# Nanobody variants against a Fusobacterium HEAT repeat protein

The target is a HEAT repeat protein from Fusobacterium: MKKKHSPKLINCVYDLAVMELDYMKEDEFFNIARKCTYALGYTNTPKAKEKLELLAKNENELIREYAIKQLNRHDFTDKDVEEQD

The starting nanobody, numbered sequentially along its chain, is: QVQLQESGGGLVQAGGSLRLSCAASGRTLKYYVMGWFRQAPGKEREFVTAISWLGDPLNYADSVKGRFTISRDNAKNTAYLQMNSLKPEDTAVYYCAGADTAYSIRLGEYAYWGQGTQVTVSS

Modelled complex:
Amino acid sequence: MKKKHSPKLINCVYDLAVMELDYMKEDEFFNIARKCTYALGYTNTPKAKEKLELLAKNENELIREYAIKQLNRHDFTDKDVEEQD
Amino acid sequence: QVQLQESGGGLVQAGGSLRLSCAASGRTLKYYVMGWFRQAPGKEREFVTAISWLGDPLNYADSVKGRFTISRDNAKNTAYLQMNSLKPEDTAVYYCAGADTAYSIRLGEYAYWGQGTQVTVSS
Repeated sequence: MKKKHSPKLINCVYDLAVMELDYMKEDEFFNIARKCTYALGYTNTPKAKEKLELLAKNENELIREYAIKQLNRHDFTDKDVEEQD
Repeated sequence: QVQLQESGGGLVQAGGSLRLSCAASGRTLKYYVMGWFRQAPGKEREFVTAISWLGDPLNYADSVKGRFTISRDNAKNTAYLQMNSLKPEDTAVYYCAGADTAYSIRLGEYAYWGQGTQVTVSS
């Protein structure tokens, strides 16, 4: 199945993963972060891998764990869409 | 299937040095914590040191601090333990281990283990 994920979408998913707003409950933050790391893993491109590596350096230990698990579950061999016309 | 294989063990005089290698095959361990443990006869397996996926040492057991150095080469899928100023108390079977977590120094968190390599330090 051909994936169509642009670098802009990948950047947006990363930004959501690290977003902390004053009104967010802790469990809402972690649910969003978990879903974002899953989405980056499923994207399976070198750009998504790069973002997961940034998340694996995050100050929050749960975010680091989410990212490490995805980095080890995928091969990141799909091609990024931005390289297309 | 991940397989870990240690090498570099042997017999050495006190004050000498050895370099242990732990080569992984089957898949990359780039995003794993890699650790070294040891077990002397009649004793429980104990933590020696570990290194993060970024190449930063996570901790050293007090008994080896300043004498042992952990490193890794992800291009070769290999972790290393440089052991200097060896003492008879360092005699043990040394095990390489891997954990797919961001941080681990606890034995129970390591999923992959090598077969072990004997290090014997004589007077």

All structures and binding effects described here are computed, not measured.

## 1. D100->N + I105->V

D100->N + I105->V is predicted to be unfavorable for binding the target. In the starting design, D100 in CDR3 forms a salt bridge and a backbone hydrogen bond with target K69, while I105 has no lasting contact. Asparagine keeps roughly the shape of aspartate but drops its charge. The variant cannot be placed reliably on the target, so its contacts offer no explanation, and neither mutation can be singled out. The starting design remains the current lead.

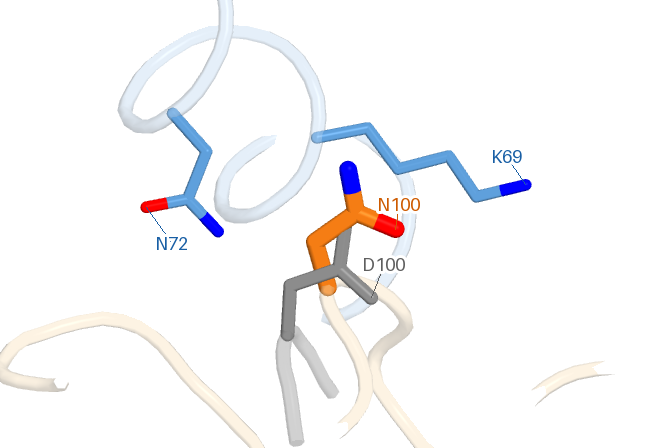
D100->N near target K69 and N72, with the old side chain in gray, the new one in orange and target residues in blue. Here and below, any dashes link polar atoms that lie close in one sampled model; the text follows the consensus of the predictions, so the two can differ.

## 2. D100->N + A111->D

For the binder carrying D100->N + A111->D, predicted association with the target is favored over that of the current lead. N100 gives up the salt bridge to target K69 but keeps the backbone hydrogen bond, and it now rests against target N72 and hydrogen-bonds to it. An amide can both donate and accept hydrogen bonds, which may suit a neighboring asparagine. Position 111, also in CDR3, makes no steady contact before or after, though an indirect contribution is possible. Both mutations carry forward.

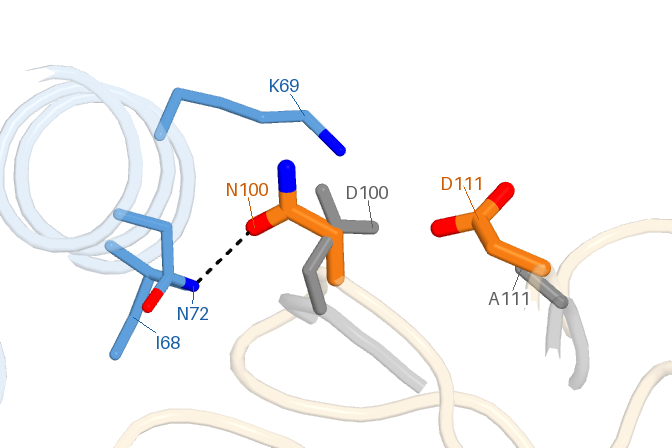
D100->N + A111->D, with target I68, K69 and N72.

## 3. Y31->L + A102->Q

The prediction flags Y31->L + A102->Q for a large affinity loss. In the current lead, Y31 in CDR1 lies against target K49, E53 and L71, hydrogen-bonds to E53 and makes a backbone hydrogen bond with N72. Leucine has neither its ring nor its hydroxyl. A102 in CDR3 sits against target R64 with a backbone hydrogen bond to E65, where glutamine may be too long. No dependable pose emerges, and either change could be responsible.

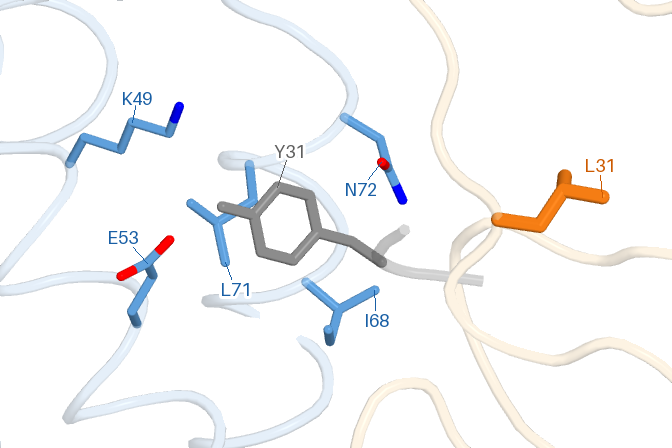
Y31->L overlaid on the current lead's pose, with target K49, E53, I68, L71 and N72.

## 4. T101->N + Y103->L

The T101->N + Y103->L variant has much weaker predicted binding than the current lead. Both CDR3 residues face target E65: T101 hydrogen-bonds to it, and Y103 only grazes it. Asparagine can also donate a hydrogen bond, but with a different reach and geometry, while leucine offers the carboxylate no polar partner. The variant's position on the target is too uncertain to show which change matters.

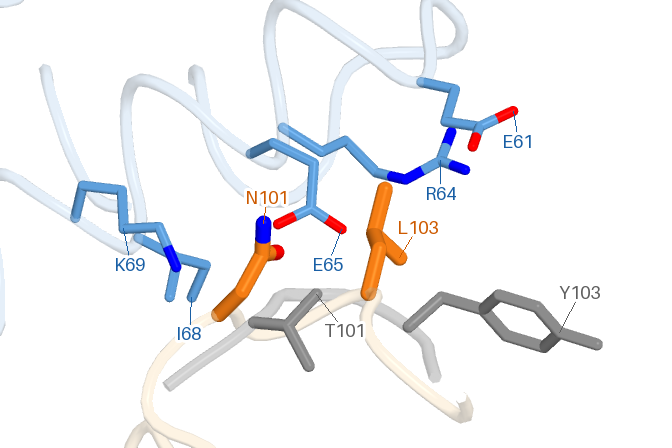
T101->N + Y103->L overlaid on the current lead's pose, with target E61, R64, E65, I68 and K69.

## 5. T101->L

Relative to the current lead, T101->L is expected to bind worse. L101 still touches target E65, but the hydrogen bond that threonine made is gone. Because this mutation stands alone, the loss can be assigned to position 101. The likely reason is that a nonpolar surface beside a charged glutamate is a poor substitute for a hydrogen bond, so the binder keeps T101.

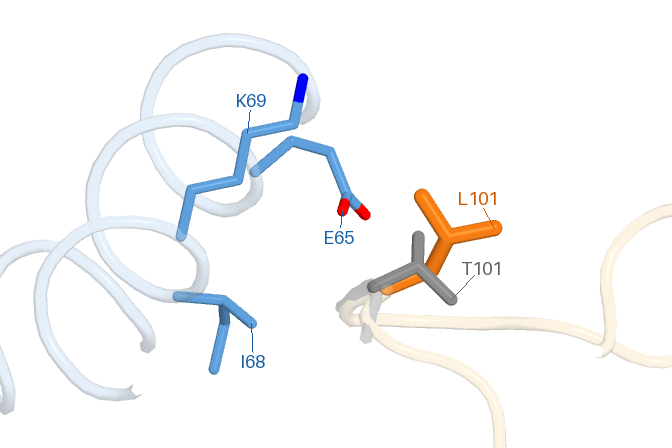
T101->L, with target E65, I68 and K69.

## 6. R27->I + Y31->L

Per the model, R27->I + Y31->L probably lowers affinity by a wide margin. R27 in CDR1 donates a hydrogen bond to the backbone of target N72, which an isoleucine side chain cannot do. Leucine again removes the ring that Y31 spreads across target K49, E53 and L71. The variant finds no trustworthy placement. A second large drop involving Y31->L casts suspicion on that mutation without isolating it.

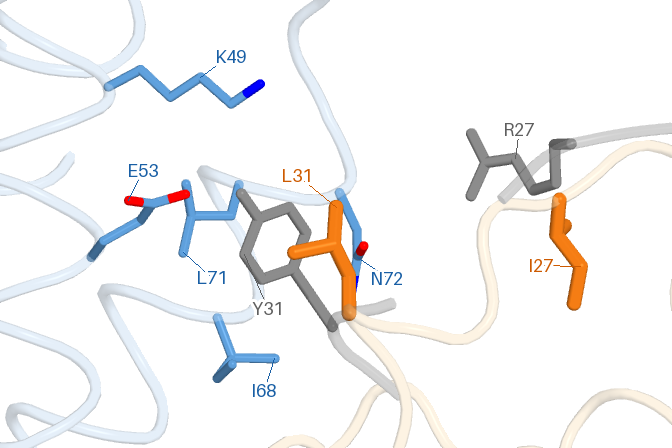
R27->I + Y31->L overlaid on the current lead's pose, with target K49, E53, I68, L71 and N72.

## 7. Y32->E + A102->M

Y32->E + A102->M comes out as strongly unfavorable in the prediction. Y32 in CDR1 leans on target N72, and glutamate replaces its broad aromatic face with a flexible, charged group. Methionine adds length where the binder's A102 backbone comes close enough to hydrogen-bond with target E65. Lost packing and crowding are both plausible, but the modelled complex is too uncertain to distinguish them.

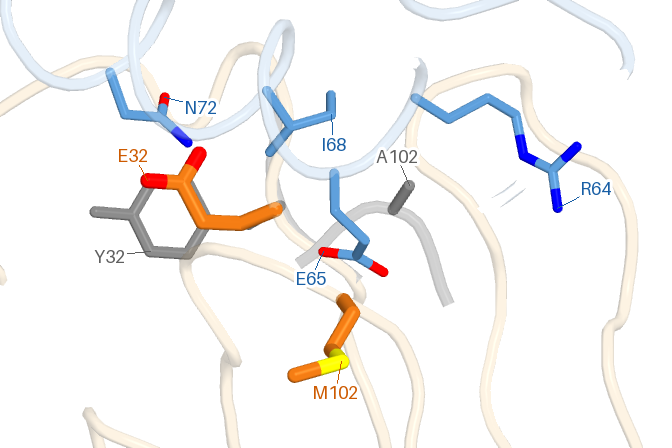
Y32->E + A102->M overlaid on the current lead's pose, with target R64, E65, I68 and N72.

## 8. T101->Y + A102->K

With T101->Y + A102->K, modelled association is heavily disfavored relative to the current lead. Two small CDR3 residues that hydrogen-bond to target E65 become large ones. Tyrosine keeps a hydroxyl but holds it much farther from the backbone. Lysine might seem a good partner for E65, yet position 102 also adjoins the positively charged target R64. No reliable pose is found, perhaps because the loop can no longer approach this helix closely.

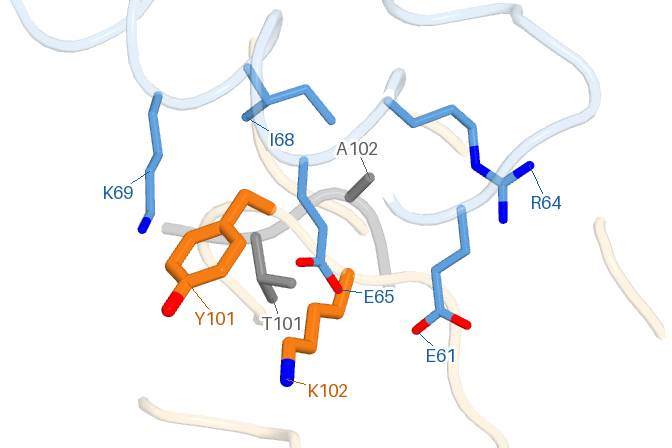
T101->Y + A102->K, with target E61, R64, E65, I68 and K69.

## 9. Y31->V + N100->S

Y31->V + N100->S raises a flag for a steep loss of predicted affinity. Valine is too short to cover the target surface under Y31 and has no hydroxyl for target E53. Serine remains polar but may not reach target N72 as N100 does. Both original residues hydrogen-bond with N72, so the pair could loosen CDR1 and CDR3 at the same spot. That remains an inference, since the variant has no well-defined binding mode.

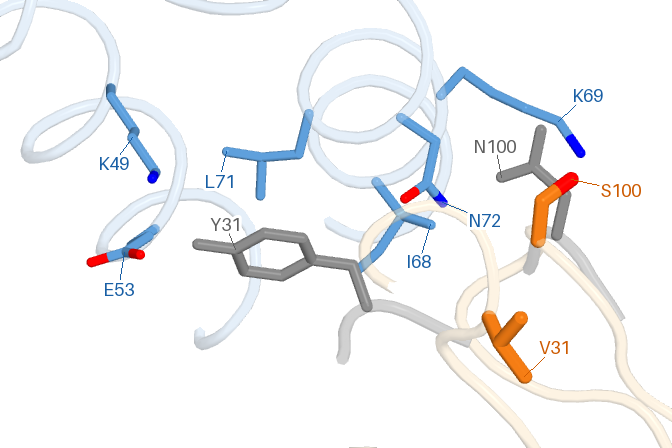
Y31->V + N100->S overlaid on the current lead's pose, with target K49, E53, I68, K69, L71 and N72.

## 10. Y32->L + W53->I

For Y32->L + W53->I, computed binding is far weaker than that of the current lead. W53 in CDR2 covers target A56, K57 and I68, a patch whose nonpolar surface includes the hydrocarbon stem of the lysine. The binder's Y32 rests on target N72. Both replacements are hydrophobic but lack flat rings, and the variant cannot be positioned with confidence. Size and shape probably matter at one or both sites.

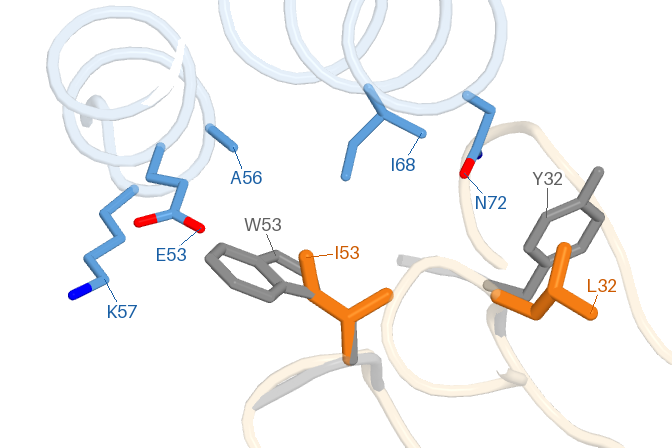
Y32->L + W53->I overlaid on the current lead's pose, with target E53, A56, K57, I68 and N72.

## 11. Y32->H + L54->F

Compared with the current lead, Y32->H + L54->F is predicted to bind much worse. Histidine keeps a ring at the position facing target N72, although a smaller and more polar one. Phenylalanine enlarges L54, the CDR2 residue lying against target K57. Both changes look moderate, yet no credible pose results. The current lead's contacts do not account for the size of the drop or show which mutation causes it.

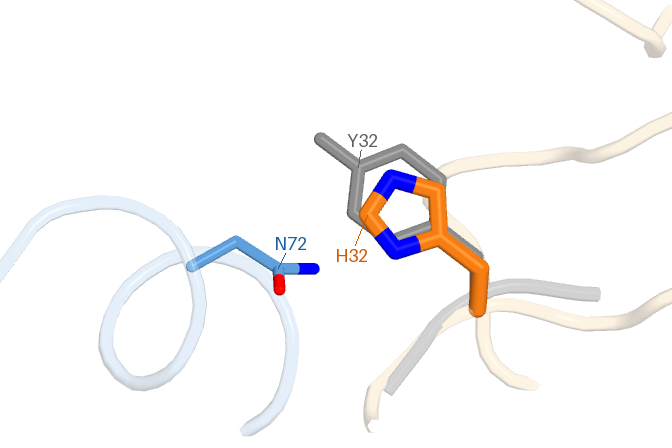
Y32->H, with target N72.

## 12. S52->N + I105->V

According to the model, S52->N + I105->V probably boosts affinity. Neither position 52 in CDR2 nor position 105 in CDR3 contacts the target steadily, before or after, so contacts do not explain the gain. An effect on loop shape is conceivable, as position 52 directly precedes the binder's W53. I105->V also appeared in variant 1, which fared worse, a reminder that a pair's outcome need not describe each member. This variant becomes the current lead.

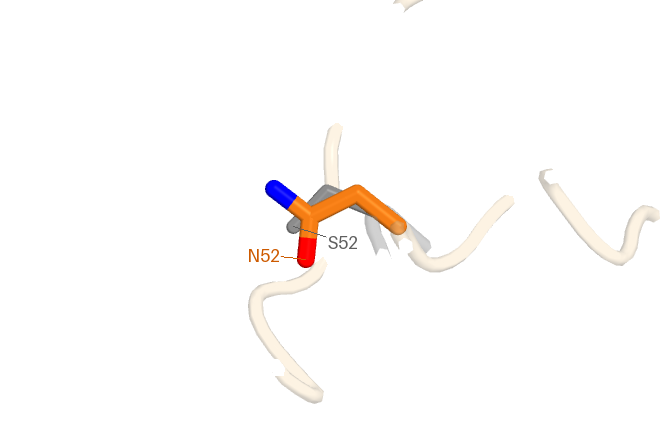
S52->N, with no target residue close enough to be drawn.

## 13. Y103->S

Y103->S is predicted to be favorable for binding. The bulky CDR3 tyrosine only brushed target E65, whereas S103 makes a backbone hydrogen bond to it, and the binder's A102 now presses against E65 as well. The smaller residue probably lets the loop settle closer to the helix. Leucine at this position in variant 4 was still fairly bulky and came with another mutation, so it does not contradict this reading. S103 joins the current lead.

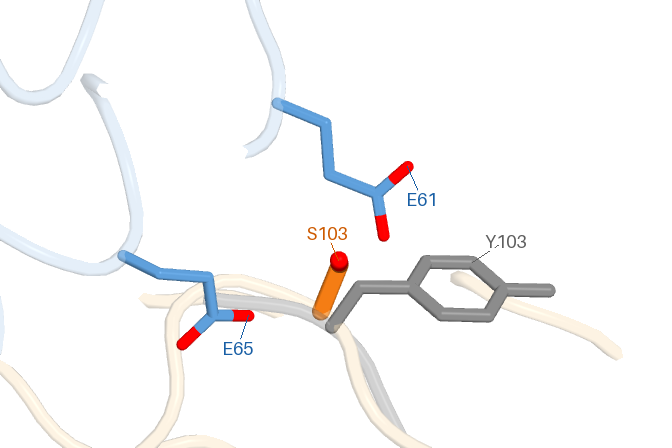
Y103->S, with target E61 and E65.

## 14. L54->R

The binder carrying L54->R is disfavored relative to the current lead in predicted association. Arginine lies against target K57 just as leucine did, so the contact survives while its chemistry changes. Leucine offers a neutral, nonpolar surface to the lysine's stem. Arginine brings a positive charge close to another, which probably explains the loss. L54 stays.

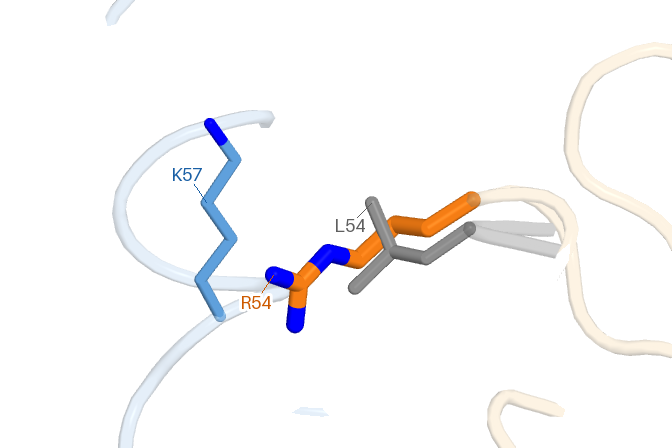
L54->R, with target K57.

## 15. Y31->E + A102->N

The model flags Y31->E + A102->N for a major affinity loss. Glutamate removes the Y31 ring and puts a negative charge where tyrosine hydrogen-bonded to target E53, itself negative. A102 now nestles among target R64, E65 and I68, which may leave little room for asparagine. The variant does not settle into a convincing pose, and both explanations remain open.

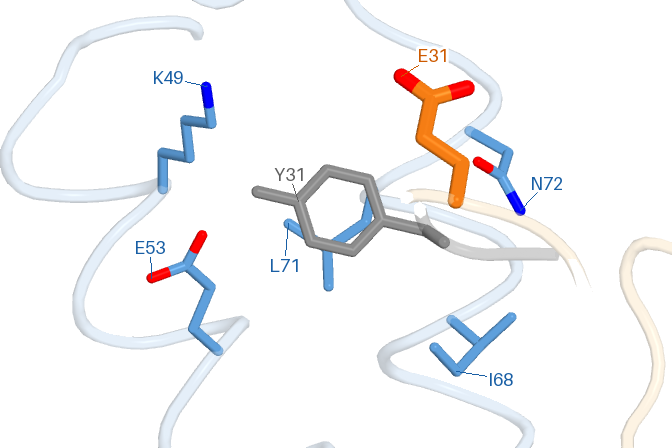
Y31->E overlaid on the current lead's pose, with target K49, E53, I68, L71 and N72.

## 16. R27->N + T101->L

Binding of the R27->N + T101->L variant is computed to be much weaker than that of the current lead. R27 now only skims target N72, and the shorter N27 has no steady contact. L101 again trades the hydrogen bond to target E65 for simple packing. The drop exceeds that of T101->L alone, which may implicate R27->N, although the current lead has also changed since variant 5.

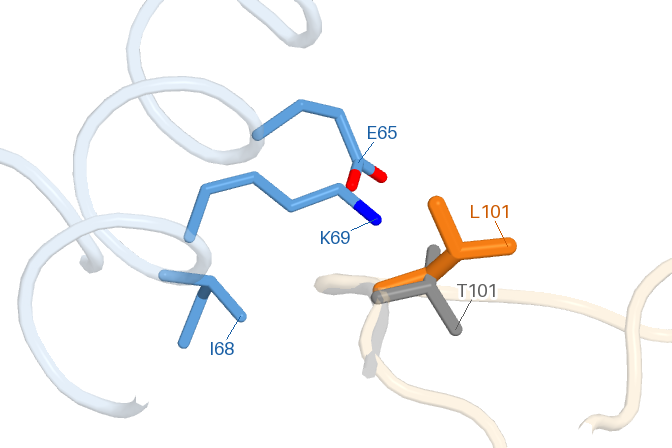
T101->L, with target E65, I68 and K69.

## 17. Y31->I + N100->I

Y31->I + N100->I is expected to bind far worse than the current lead. Isoleucine cannot reproduce the side-chain hydrogen bonds from Y31 to target E53 or from N100 to target N72. Its branching near the backbone could also disturb the backbone hydrogen bonds at both positions. With no reliable pose for the variant, these are inferences from the current lead.

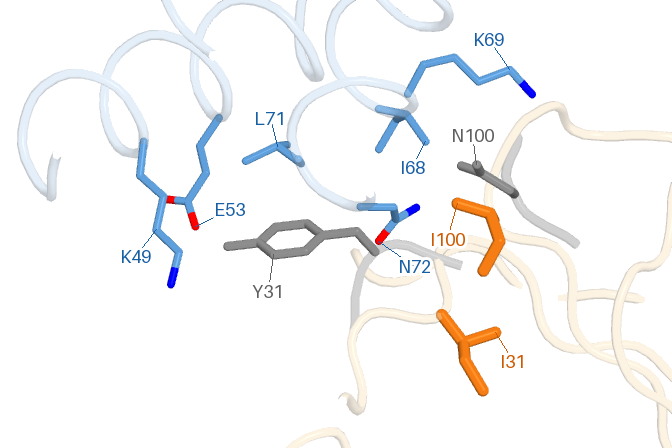
Y31->I + N100->I overlaid on the current lead's pose, with target K49, E53, I68, K69, L71 and N72.

## 18. A102->G + D111->A

Per the model, A102->G + D111->A probably lowers affinity sharply. G102 keeps the backbone hydrogen bond to target E65 but loses alanine's packing against R64, E65 and I68. Removing the methyl group may leave a gap and make CDR3 more flexible. Position 111 stays out of steady contact, but D111->A reverses part of the pair adopted in variant 2, so glycine cannot take all the blame.

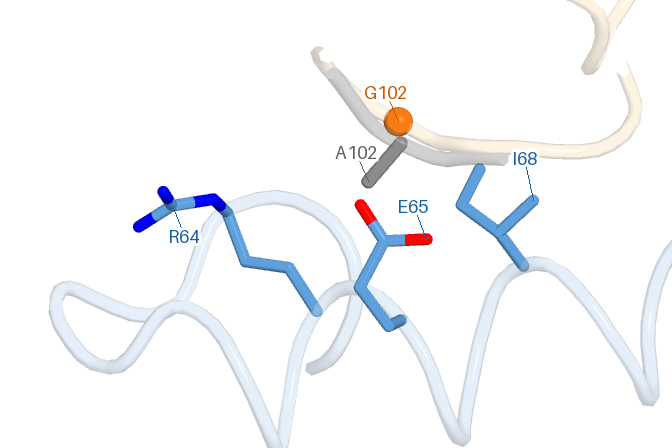
A102->G, with target R64, E65 and I68.

## The resulting design

The best design overall is variant 13, which carries S52->N + D100->N + Y103->S + I105->V + A111->D. It is predicted to bind far better than the starting nanobody, with moderate confidence in the modelled interface.

Its sequence is: QVQLQESGGGLVQAGGSLRLSCAASGRTLKYYVMGWFRQAPGKEREFVTAINWLGDPLNYADSVKGRFTISRDNAKNTAYLQMNSLKPEDTAVYYCAGANTASSVRLGEYDYWGQGTQVTVSS

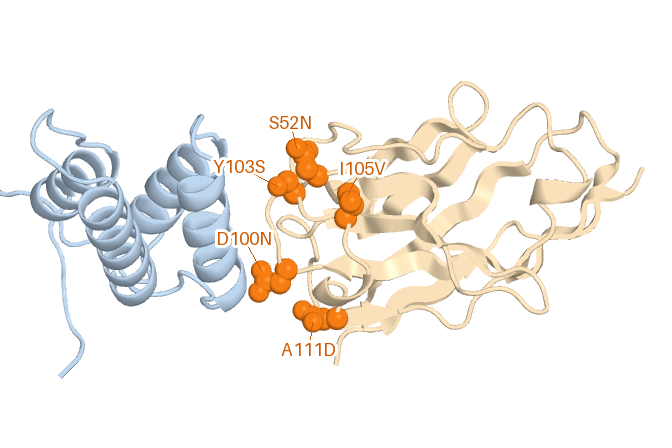
The whole final complex, with the target in pale blue, the binder in pale orange and side chains that differ from the start as orange spheres.

## What this target wants from a binder

The predictions favor small CDR3 residues beside target E65: a hydrogen-bonding threonine at binder position 101, alanine at 102 and serine at 103. Single mutations support the choices at 101 and 103. At 102, every larger or smaller replacement fared much worse, though always with another mutation. At 100, the favored design has asparagine, which engages target K69 and N72 without a salt bridge.

In CDR1 and CDR2, the predictions favor keeping the aromatic residues: Y31 across target K49, E53 and L71, Y32 against N72, and W53 over E53, A56, K57 and I68. Each was replaced only as part of a pair, so their individual weights are unknown. Binder position 54 appears to suit a neutral, aliphatic side chain against target K57. The binder's K30 forms a salt bridge with target E53 but was never varied. Binder residues N52, V105 and D111 came with predicted gains that contacts do not explain.

The predictions argue against stripping away those aromatic rings, putting bulk or nonpolar replacements for hydrogen-bonding residues beside target E65, and placing a positive charge next to target K57.